The surface that the binder covers lies toward the C-terminal end of an antitoxin from Burkholderiaceae. It consists of two helical stretches, a loop and the tip of the chain, and it mixes aromatic and aliphatic side chains with charged ones. The binder is a helical miniprotein of 66 residues. All structures and binding outcomes described here are computed predictions, not measurements.

Target sequence: MATIAFHPSGVAHPRQAEFAILEQLLATRVRSGADLAELASARVDVGVIDRLSERGLKSDELAFIIPRRTLSHRRQAHERLSPEESDKAIRLARIVAQASATFGDPDKAMAWLRSGLQRFGGRTSLDMASTEHGARLVEEALTQIDEGYFA

Starting binder sequence: DAAFRRFLESLSDRQLEELMEVLYAEAREARREGNEEARRVIRRLFKIYLDFFLERKMRQNARRAQ

Here is the predicted structure of the unmutated complex.
């Protein structure tokens, strides 16, 4: 029965759907961008990698956040991600949350994120998200799609 | 509608991707002009286009995984 339609609309709160997904991925409340900066400094729990994987992301797509060997060590030692790793995890989580809210369907979001696009020189949006500049271009592309829904 | 979907089936992957930019540009123009009828039509076509685009990509990804 569950019909989850995260369609961006001009009505209530497209950002609420995005924030809800982001809070689930990060396992914490997010009320503002300042909360995200605080979270990076306070270091994100390694569980974020598992939650991203549950959304369909593969090991090689997550490797830019933290090498697999390092991740194994952090799990065994019960350590959190480093501030740098946390920043990367938050950046990817934002993209996944934004895409999920934009398309309203997790499978559609992942399909889009894995599509090679001419605007990215044939690279996928997931590949672009491995850098801060690339992630900003992905966010811009998702905003354009959202605008198409509200044209 | 079914006619638009048939048109989409005729497009190469490159042509399909180019159509996204065309639809986006038309949506922006309709918004700037305040043409509500055009905005409504383009929004409907854009939804059909995105569903089709994603379905094609999902099929292509599944075949590559085979």
């Amino acid at each position: 029965m569950a019909t989850i339609a995260f369609h961006p609309s001009g009505v209530a709160h497209p950002r609420q759907a995005e924030f809800a997904i982001l809070e689930q991925l990060l396992a914490t409340r997010v009320r503002s961008g300042a909360d995200l900066a605080e979270l990076a400094s306070a270091r994100v729990d390694v569980g974020v990698i598992d939650r991203l994987s549950e959304r369909g992301l593969k090991s090689d797509e997550l490797a830019f956040i933290i090498p697999r060997r390092t991740l194994s060590h952090r799990r065994q030692a019960h350590e959190r991600l480093s501030p740098e790793e946390s920043d990367k995890a938050i950046r990817l989580a934002r993209i996944v949350a934004q895409a999920s809210a934009t398309f309203g369907d997790p499978d559609k979001a992942m399909a889009w994120l894995r599509s090679g696009l001419q605007r990215f020189g044939g690279r996928t949006s997931l590949d672009m998200a491995s850098t801060e500049h690339g992630a900003r271009l992905v966010e811009e592309a998702l905003t354009q799609i959202d605008e198409g829904y509200f044209a | 509608d079914a006619a638009f979907r048939r048109f989409l089936e005729s497009l190469s992957d490159r042509q399909l991707e180019e159509l996204m930019e065309v639809l986006y540009a038309e949506a922006r123009e309709a918004r700037r002009e305040g043409n509500e009828e055009a905005r409504r039509v383009i929004r409907r076509l854009f939804k059909i286009y995105l569903d089709f685009f994603l379905e094609r990509k999902m099929r292509q990804n599944a075949r590559r995984a085979q």

Every target residue discussed is numbered above 100, so lower numbers always belong to the binder. In the starting model, the binder's second helix meets the target loop at Leu117, Gln118 and Arg119 and reaches Gln144 and Glu147. Its third helix runs from Ala151, past Tyr149 and Phe103, to Lys108, Trp112 and Ser115. Each trial is compared with the parent sequence, meaning the best design up to that point.

The first trial makes the substitution Glu17Gln in the second helix, where the glutamate lies against Leu117 and Gln118 and hydrogen-bonds to the Gln118 backbone. The binder bearing it is predicted to perform like the parent sequence, which is retained. Glutamine preserves these contacts and adds a hydrogen bond to the Gly116 backbone. The site probably depends more on shape and hydrogen bonding than on negative charge.

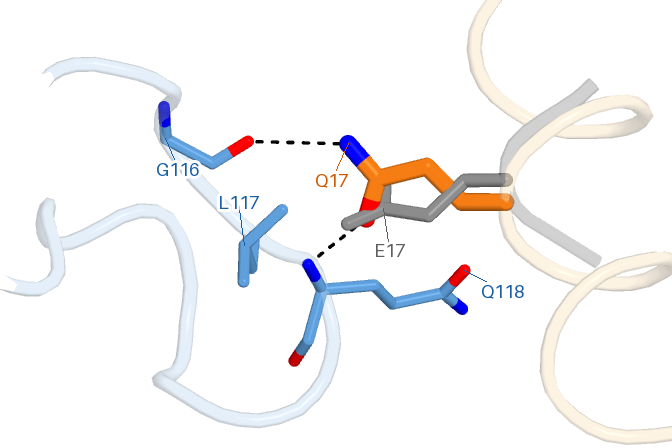
Glu17Gln beside Gly116, Leu117 and Gln118, with the old side chain gray, the new one orange and target residues blue, as in all the close-ups. In every panel, a dashed line is a polar contact in that particular model; only those that persist from model to model count as bonds in the text.

Asn61Gln lengthens a residue late in the third helix that has no lasting contact with the target. If it goes ahead, the parent sequence is expected to be outperformed, so it is carried forward. Gln61 rests against Ala111 and hydrogen-bonds to its backbone, while Arg43 gains a bond to the Ala151 backbone. The extra methylene apparently brings the amide within reach of a partner.

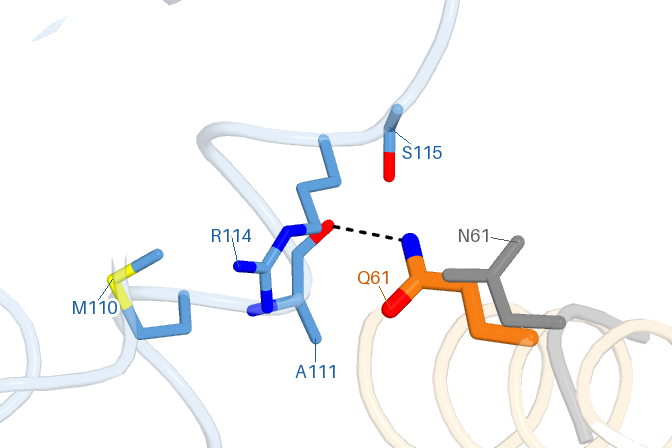
Asn61Gln with target residues Met110, Ala111, Arg114 and Ser115.

Arg43Glu + Leu54Ala + Met58Phe alters the third helix. Arg43 touches and hydrogen-bonds to Ala151, Leu54 sits among Phe103, Lys108 and Trp112, and Met58 lies over Asp107, Lys108 and Ala111. The predicted outcome is a greatly destabilized complex, and the set is rejected. No reliable binding arrangement emerges. Reversing a charge near the target's C terminus, shrinking a hydrophobic contact and introducing a rigid ring could each contribute.

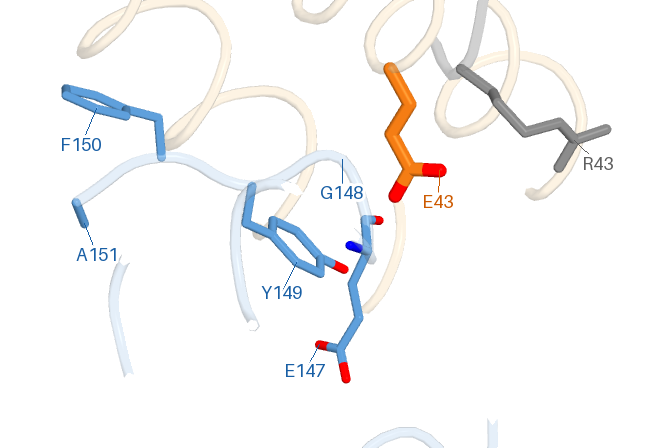
Arg43Glu with the target segment from Glu147 to Ala151.

Tyr24Pro + Phe53Tyr + Leu54Asp involves both contacting helices. Tyr24 touches Gln144 and hydrogen-bonds to Glu147, Phe53 only grazes Trp112 and Leu117, and Leu54 adjoins Phe103, Lys108 and Trp112. Following these substitutions, the modelled complex shows severely impaired binding, and none is kept. The binder cannot be placed with confidence. Proline tends to break helices, and aspartate is costly to bury beside aromatic rings, but their effects cannot be separated here.

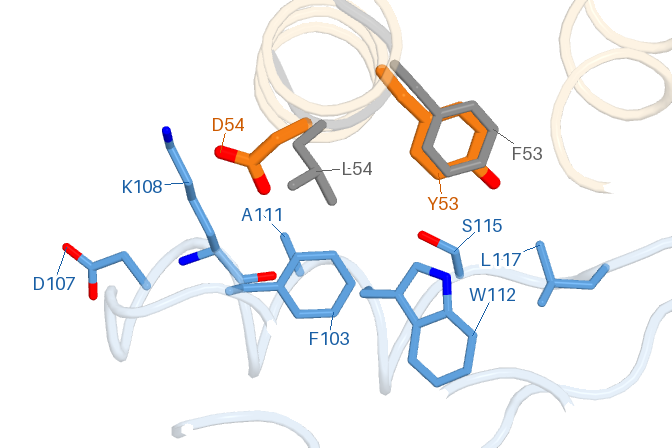
Leu54Asp and Phe53Tyr, overlaid on the parent's pose, near Phe103, Lys108, Trp112 and Leu117.

Asp51Ile replaces the third-helix carboxylate that forms a salt bridge with Lys108. The variant's predicted affinity falls far below that of the parent sequence, and the aspartate stays. Its position on the target is uncertain. Isoleucine offers the lysine neither a countercharge nor a hydrogen bond, which suggests that the ion pair helps to locate this helix.

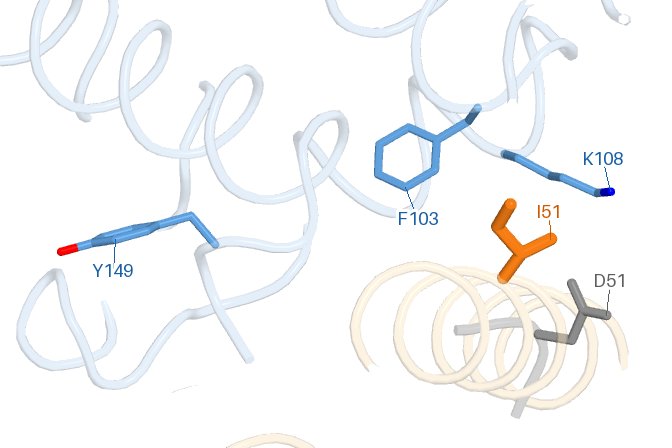
Asp51Ile with target residues Phe103, Lys108 and Tyr149.

In Glu18Thr + Arg43Trp + Gln61Val, the outgoing glutamate only brushes Gln118, whereas the arginine and glutamine bond to the backbones of Ala151 and Ala111, respectively. The binder bearing this set is predicted to underperform the parent sequence and is dropped. Thr18 hydrogen-bonds to Gln118, and Trp43 spreads over Glu147, Gly148 and Ala151, but Val61 loses steady contact. The new interactions may not make up for the lost backbone bonds.

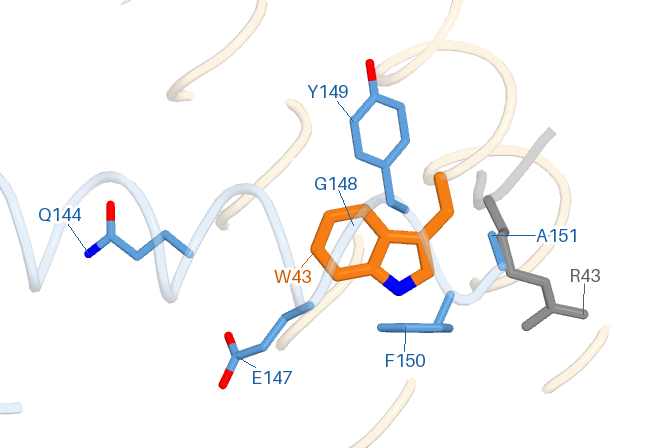
Arg43Trp with Gln144 and the target segment from Glu147 to Ala151.

Gln61Arg exchanges the amide bonded to Ala111 for a longer, positively charged group. If it goes ahead, the parent sequence is expected to be the better binder, so glutamine remains. Arg61 gives up Ala111 and lies against the target's Arg114. The missing hydrogen bond and the closeness of like charges are both plausible costs.

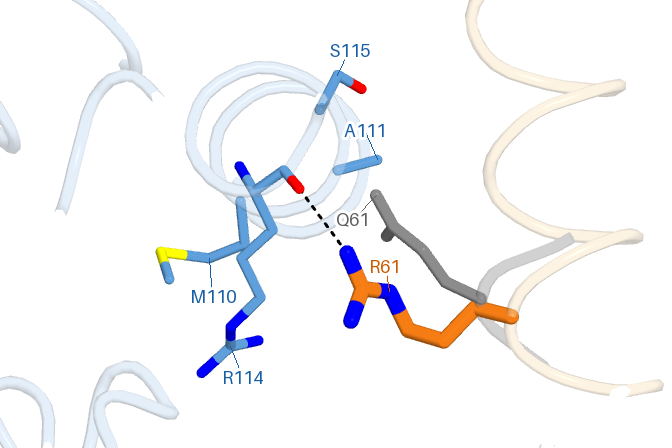
Gln61Arg with target residues Met110, Ala111, Arg114 and Ser115.

Glu17His puts a ring where the glutamate meets Leu117 and the Gln118 backbone. The computed outcome is a less stable complex, and the substitution is set aside. The model gives no dependable placement from which to read contacts. Since glutamine is tolerated, lost charge is an unlikely explanation, and the shorter, stiffer histidine may simply fit the loop poorly.

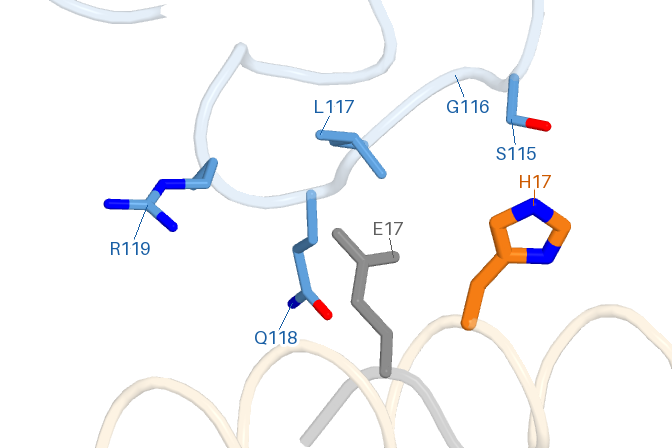
Glu17His with the target loop from Ser115 to Arg119.

Phe53Arg changes a third-helix ring that makes only glancing contact with Trp112 and Leu117. Following this substitution, predicted binding is severely impaired, and phenylalanine is retained. No well-defined complex is obtained. So light a contact does not explain so large a loss. The ring may support the binder's own fold, or a charge may be poorly tolerated beside these hydrophobic residues.

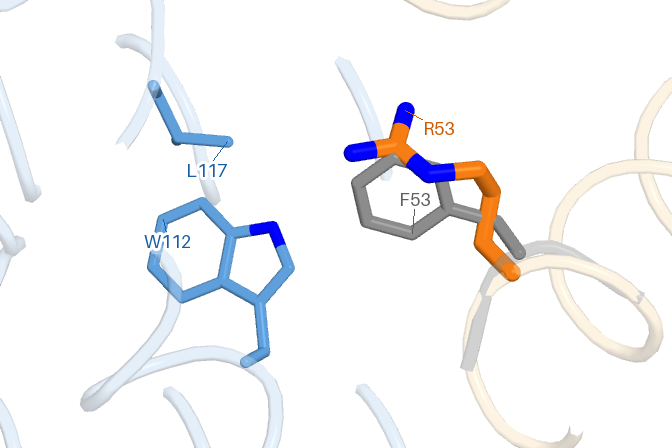
Phe53Arg, overlaid on the parent's pose, with Trp112 and Leu117.

Arg5Ile + Tyr24Phe + Lys47Gln spans all three helices. Arg5 has no regular target partner, Tyr24 touches Gln144 and bonds to Glu147, and Lys47 lies along Tyr149. The variant's computed affinity is increased, and it becomes the parent sequence. Ile5 stays out of the interface, and Gln47 keeps the Tyr149 contact. Phe24 gives up the hydrogen bond but now reaches Ile145 as well as Gln144, while Met20 and Phe53 settle against Trp112. Closer hydrophobic packing may be responsible, though no single substitution can be credited.

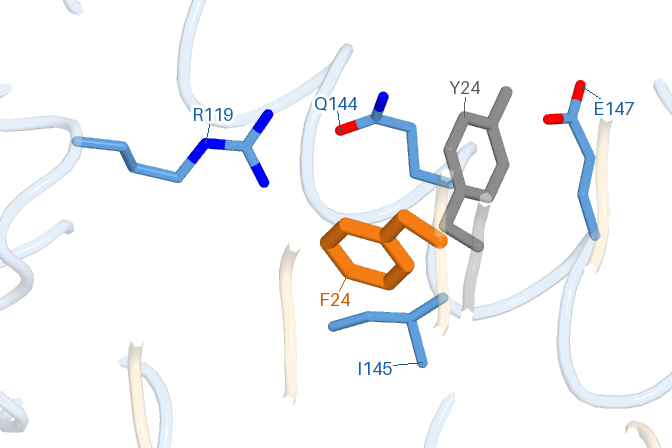
Tyr24Phe with target residues Arg119, Gln144, Ile145 and Glu147.

Gln61Ile introduces a branched hydrocarbon in place of the amide bonded to Ala111. The binder bearing it is predicted to underperform the parent sequence, which stands. Ile61 still touches Ala111, and Phe24 picks up Arg119, but the backbone hydrogen bond is gone. Taken with asparagine, valine and arginine, this suggests that position 61 needs a neutral polar group with the right reach.

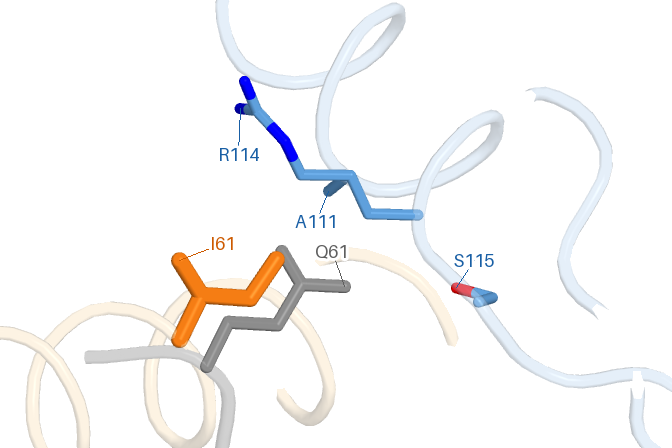
Gln61Ile with target residues Ala111, Arg114 and Ser115.

Phe46Tyr adds a hydroxyl to the third-helix ring that covers Ile145 and Gly148. If it goes ahead, the parent sequence is expected to remain the stronger binder, so it is not adopted. Tyr46 keeps Gly148 but loses Ile145. Phe24 also leaves Ile145, and Met20 and Phe53 leave Trp112, with Phe53 meeting Leu117 instead. The hydroxyl seems to disturb packing well beyond its own site.

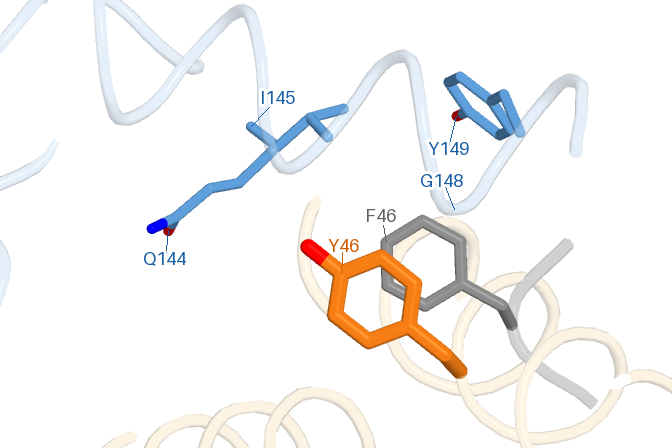
Phe46Tyr with target residues Gln144, Ile145, Gly148 and Tyr149.

Phe24Tyr + Phe46Leu + Leu50Phe reshapes the hydrophobic centre, where Phe24 meets Gln144 and Ile145, Phe46 meets Ile145 and Gly148, and Leu50 meets Tyr149. The predicted outcome is strong destabilization, and the set is discarded. Tyr24 holds only Ile145, Leu46 touches Gly148 and Tyr149, and the bulky Phe50 reaches Phe103, Ile145 and Tyr149. Met20 and Phe53 both part from Trp112. Redistributing bulk may spoil the overall fit, even though position 50 touches more of the target.

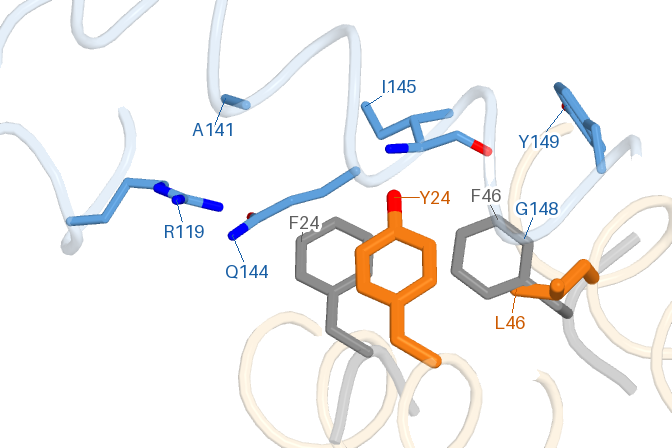
Phe24Tyr and Phe46Leu near Arg119, Gln144, Ile145, Gly148 and Tyr149.

Arg31Ala truncates a second-helix side chain that forms a salt bridge with Glu147. Following the substitution, the modelled complex shows impaired binding, and arginine is kept. Ala31 makes no sustained target contact, Glu17 slips from Leu117, and Phe24 gains Arg119. A long, basic side chain appears useful at this acidic end of the site.

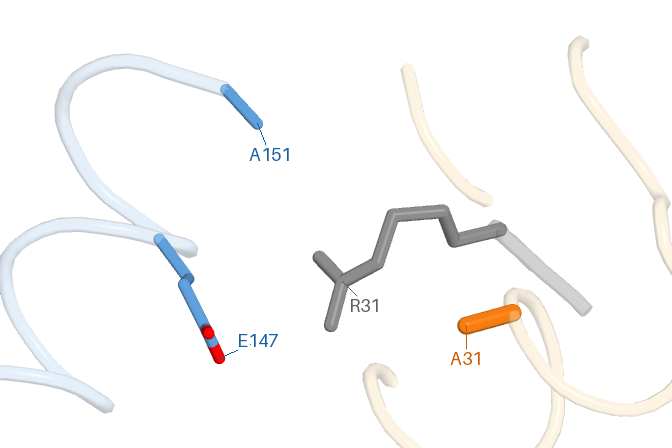
Arg31Ala with target residues Glu147 and Ala151.

Met20Leu replaces the flexible second-helix side chain that rests on Trp112. The variant's predicted affinity roughly matches that of the parent sequence, which keeps its methionine. Leu20 also rests on Trp112, and added contacts from Arg31 to Ala151, Arg43 to Phe150 and Leu54 to Ala111 bring no clear benefit. Either medium-sized hydrophobic residue seems able to cover the indole ring.

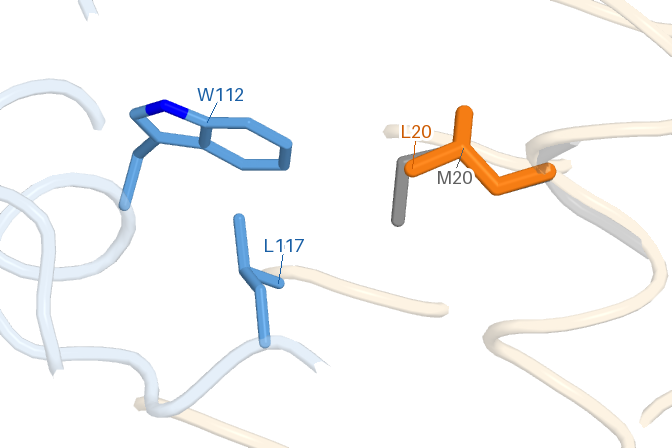
Met20Leu with target residues Trp112 and Leu117.

Leu50Ile moves the branch point of a third-helix side chain that touches Tyr149. The binder bearing it is predicted to outperform the parent sequence and takes its place. Ile50 contacts Phe103 as well as Tyr149. Elsewhere, Glu17 gains a further hydrogen bond to Gln118, Arg31 bonds to the Phe150 backbone, and Arg43 leans on Phe150. Isoleucine probably fits between the aromatic residues more snugly without adding volume.

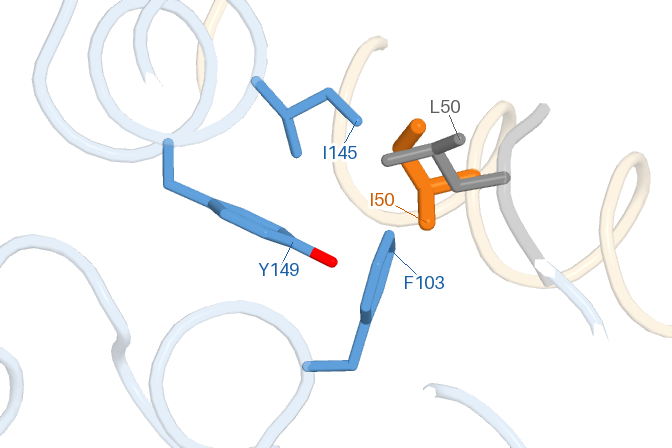
Leu50Ile with target residues Phe103, Ile145 and Tyr149.

Phe46Tyr is now tried in the Ile50 background, where the ring touches Ile145, Gly148 and Tyr149. If it goes ahead, the parent sequence is expected to be by far the better binder, so phenylalanine stays. Tyr46 hydrogen-bonds to the Ile145 backbone but no longer packs against that residue. Phe24 loses Ile145, Met20 shifts from Trp112 to Ile145, and Glu17 loses its added bond to Gln118. The new hydrogen bond seems a poor exchange for the disrupted packing.

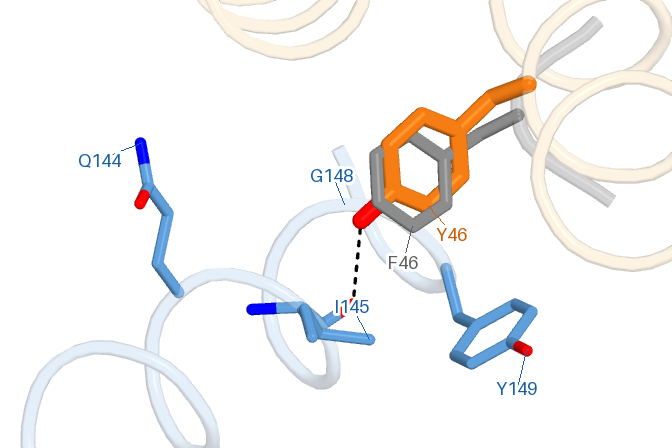
Phe46Tyr in the Ile50 background, with Gln144, Ile145, Gly148 and Tyr149.

Glu18Ala + Phe46Tyr + Asp51Glu changes a residue without a steady target partner, the ring over Ile145, Gly148 and Tyr149, and the carboxylate paired with Lys108. The computed outcome is a much less stable complex, and the set is declined. Ala18 remains uninvolved, Glu51 preserves the salt bridge, and Tyr46 again bonds to the Ile145 backbone. Met20 leaves Trp112, and the recently gained bonds from Glu17 and Arg31 disappear. Phe46Tyr alone causes a large loss in this parent, so little can be inferred about its companions.

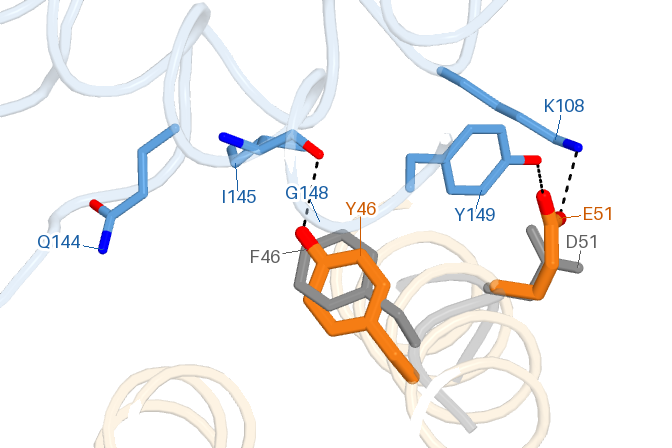
Phe46Tyr and Asp51Glu with Lys108, Gln144, Ile145, Gly148 and Tyr149.

The best design overall carries Arg5Ile + Tyr24Phe + Lys47Gln + Leu50Ile + Asn61Gln. It is predicted to bind far better than the starting design, with a confidently modelled interface.

Final binder sequence: DAAFIRFLESLSDRQLEELMEVLFAEAREARREGNEEARRVIRRLFQIYIDFFLERKMRQQARRAQ

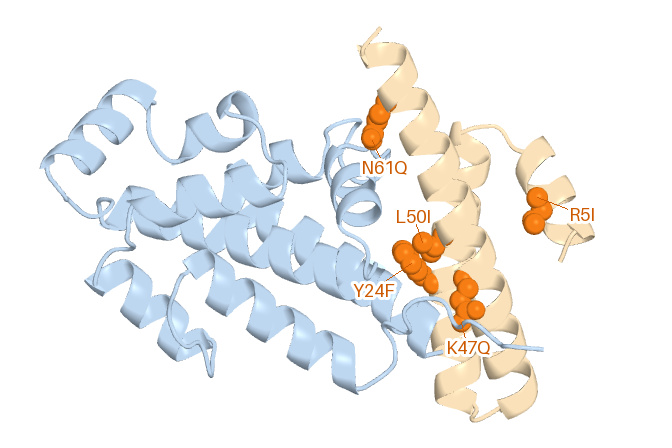
The final complex, with the target pale blue, the binder pale orange and the side chains that differ from the start shown as orange spheres.

The predictions favor a closely fitted hydrophobic centre on this target. Phe24 and Phe46 cover Ile145, Ile50 bridges Phe103 and Tyr149, and Phe53, Leu54 and a methionine or leucine at position 20 gather around Trp112. The support for Phe24 and Leu54 comes from their contacts and from combined substitutions, so it is less direct.

Around this centre, the models favor polar side chains of suitable length and charge: glutamate or glutamine at 17 for the Gln118 backbone, a carboxylate at 51 for Lys108, and glutamine at 61 for the Ala111 backbone. Arginines at 31, 39 and 43 engage the backbone at the target's C terminus, although only Arg31 is tested alone. The salt bridges from Glu21 to Arg119 and from Arg28 to Glu147 are untested. The predictions argue against a hydroxyl on the ring at 46, arginine at 53 or 61, histidine at 17, alanine at 31, and a purely hydrophobic side chain at 51 or 61.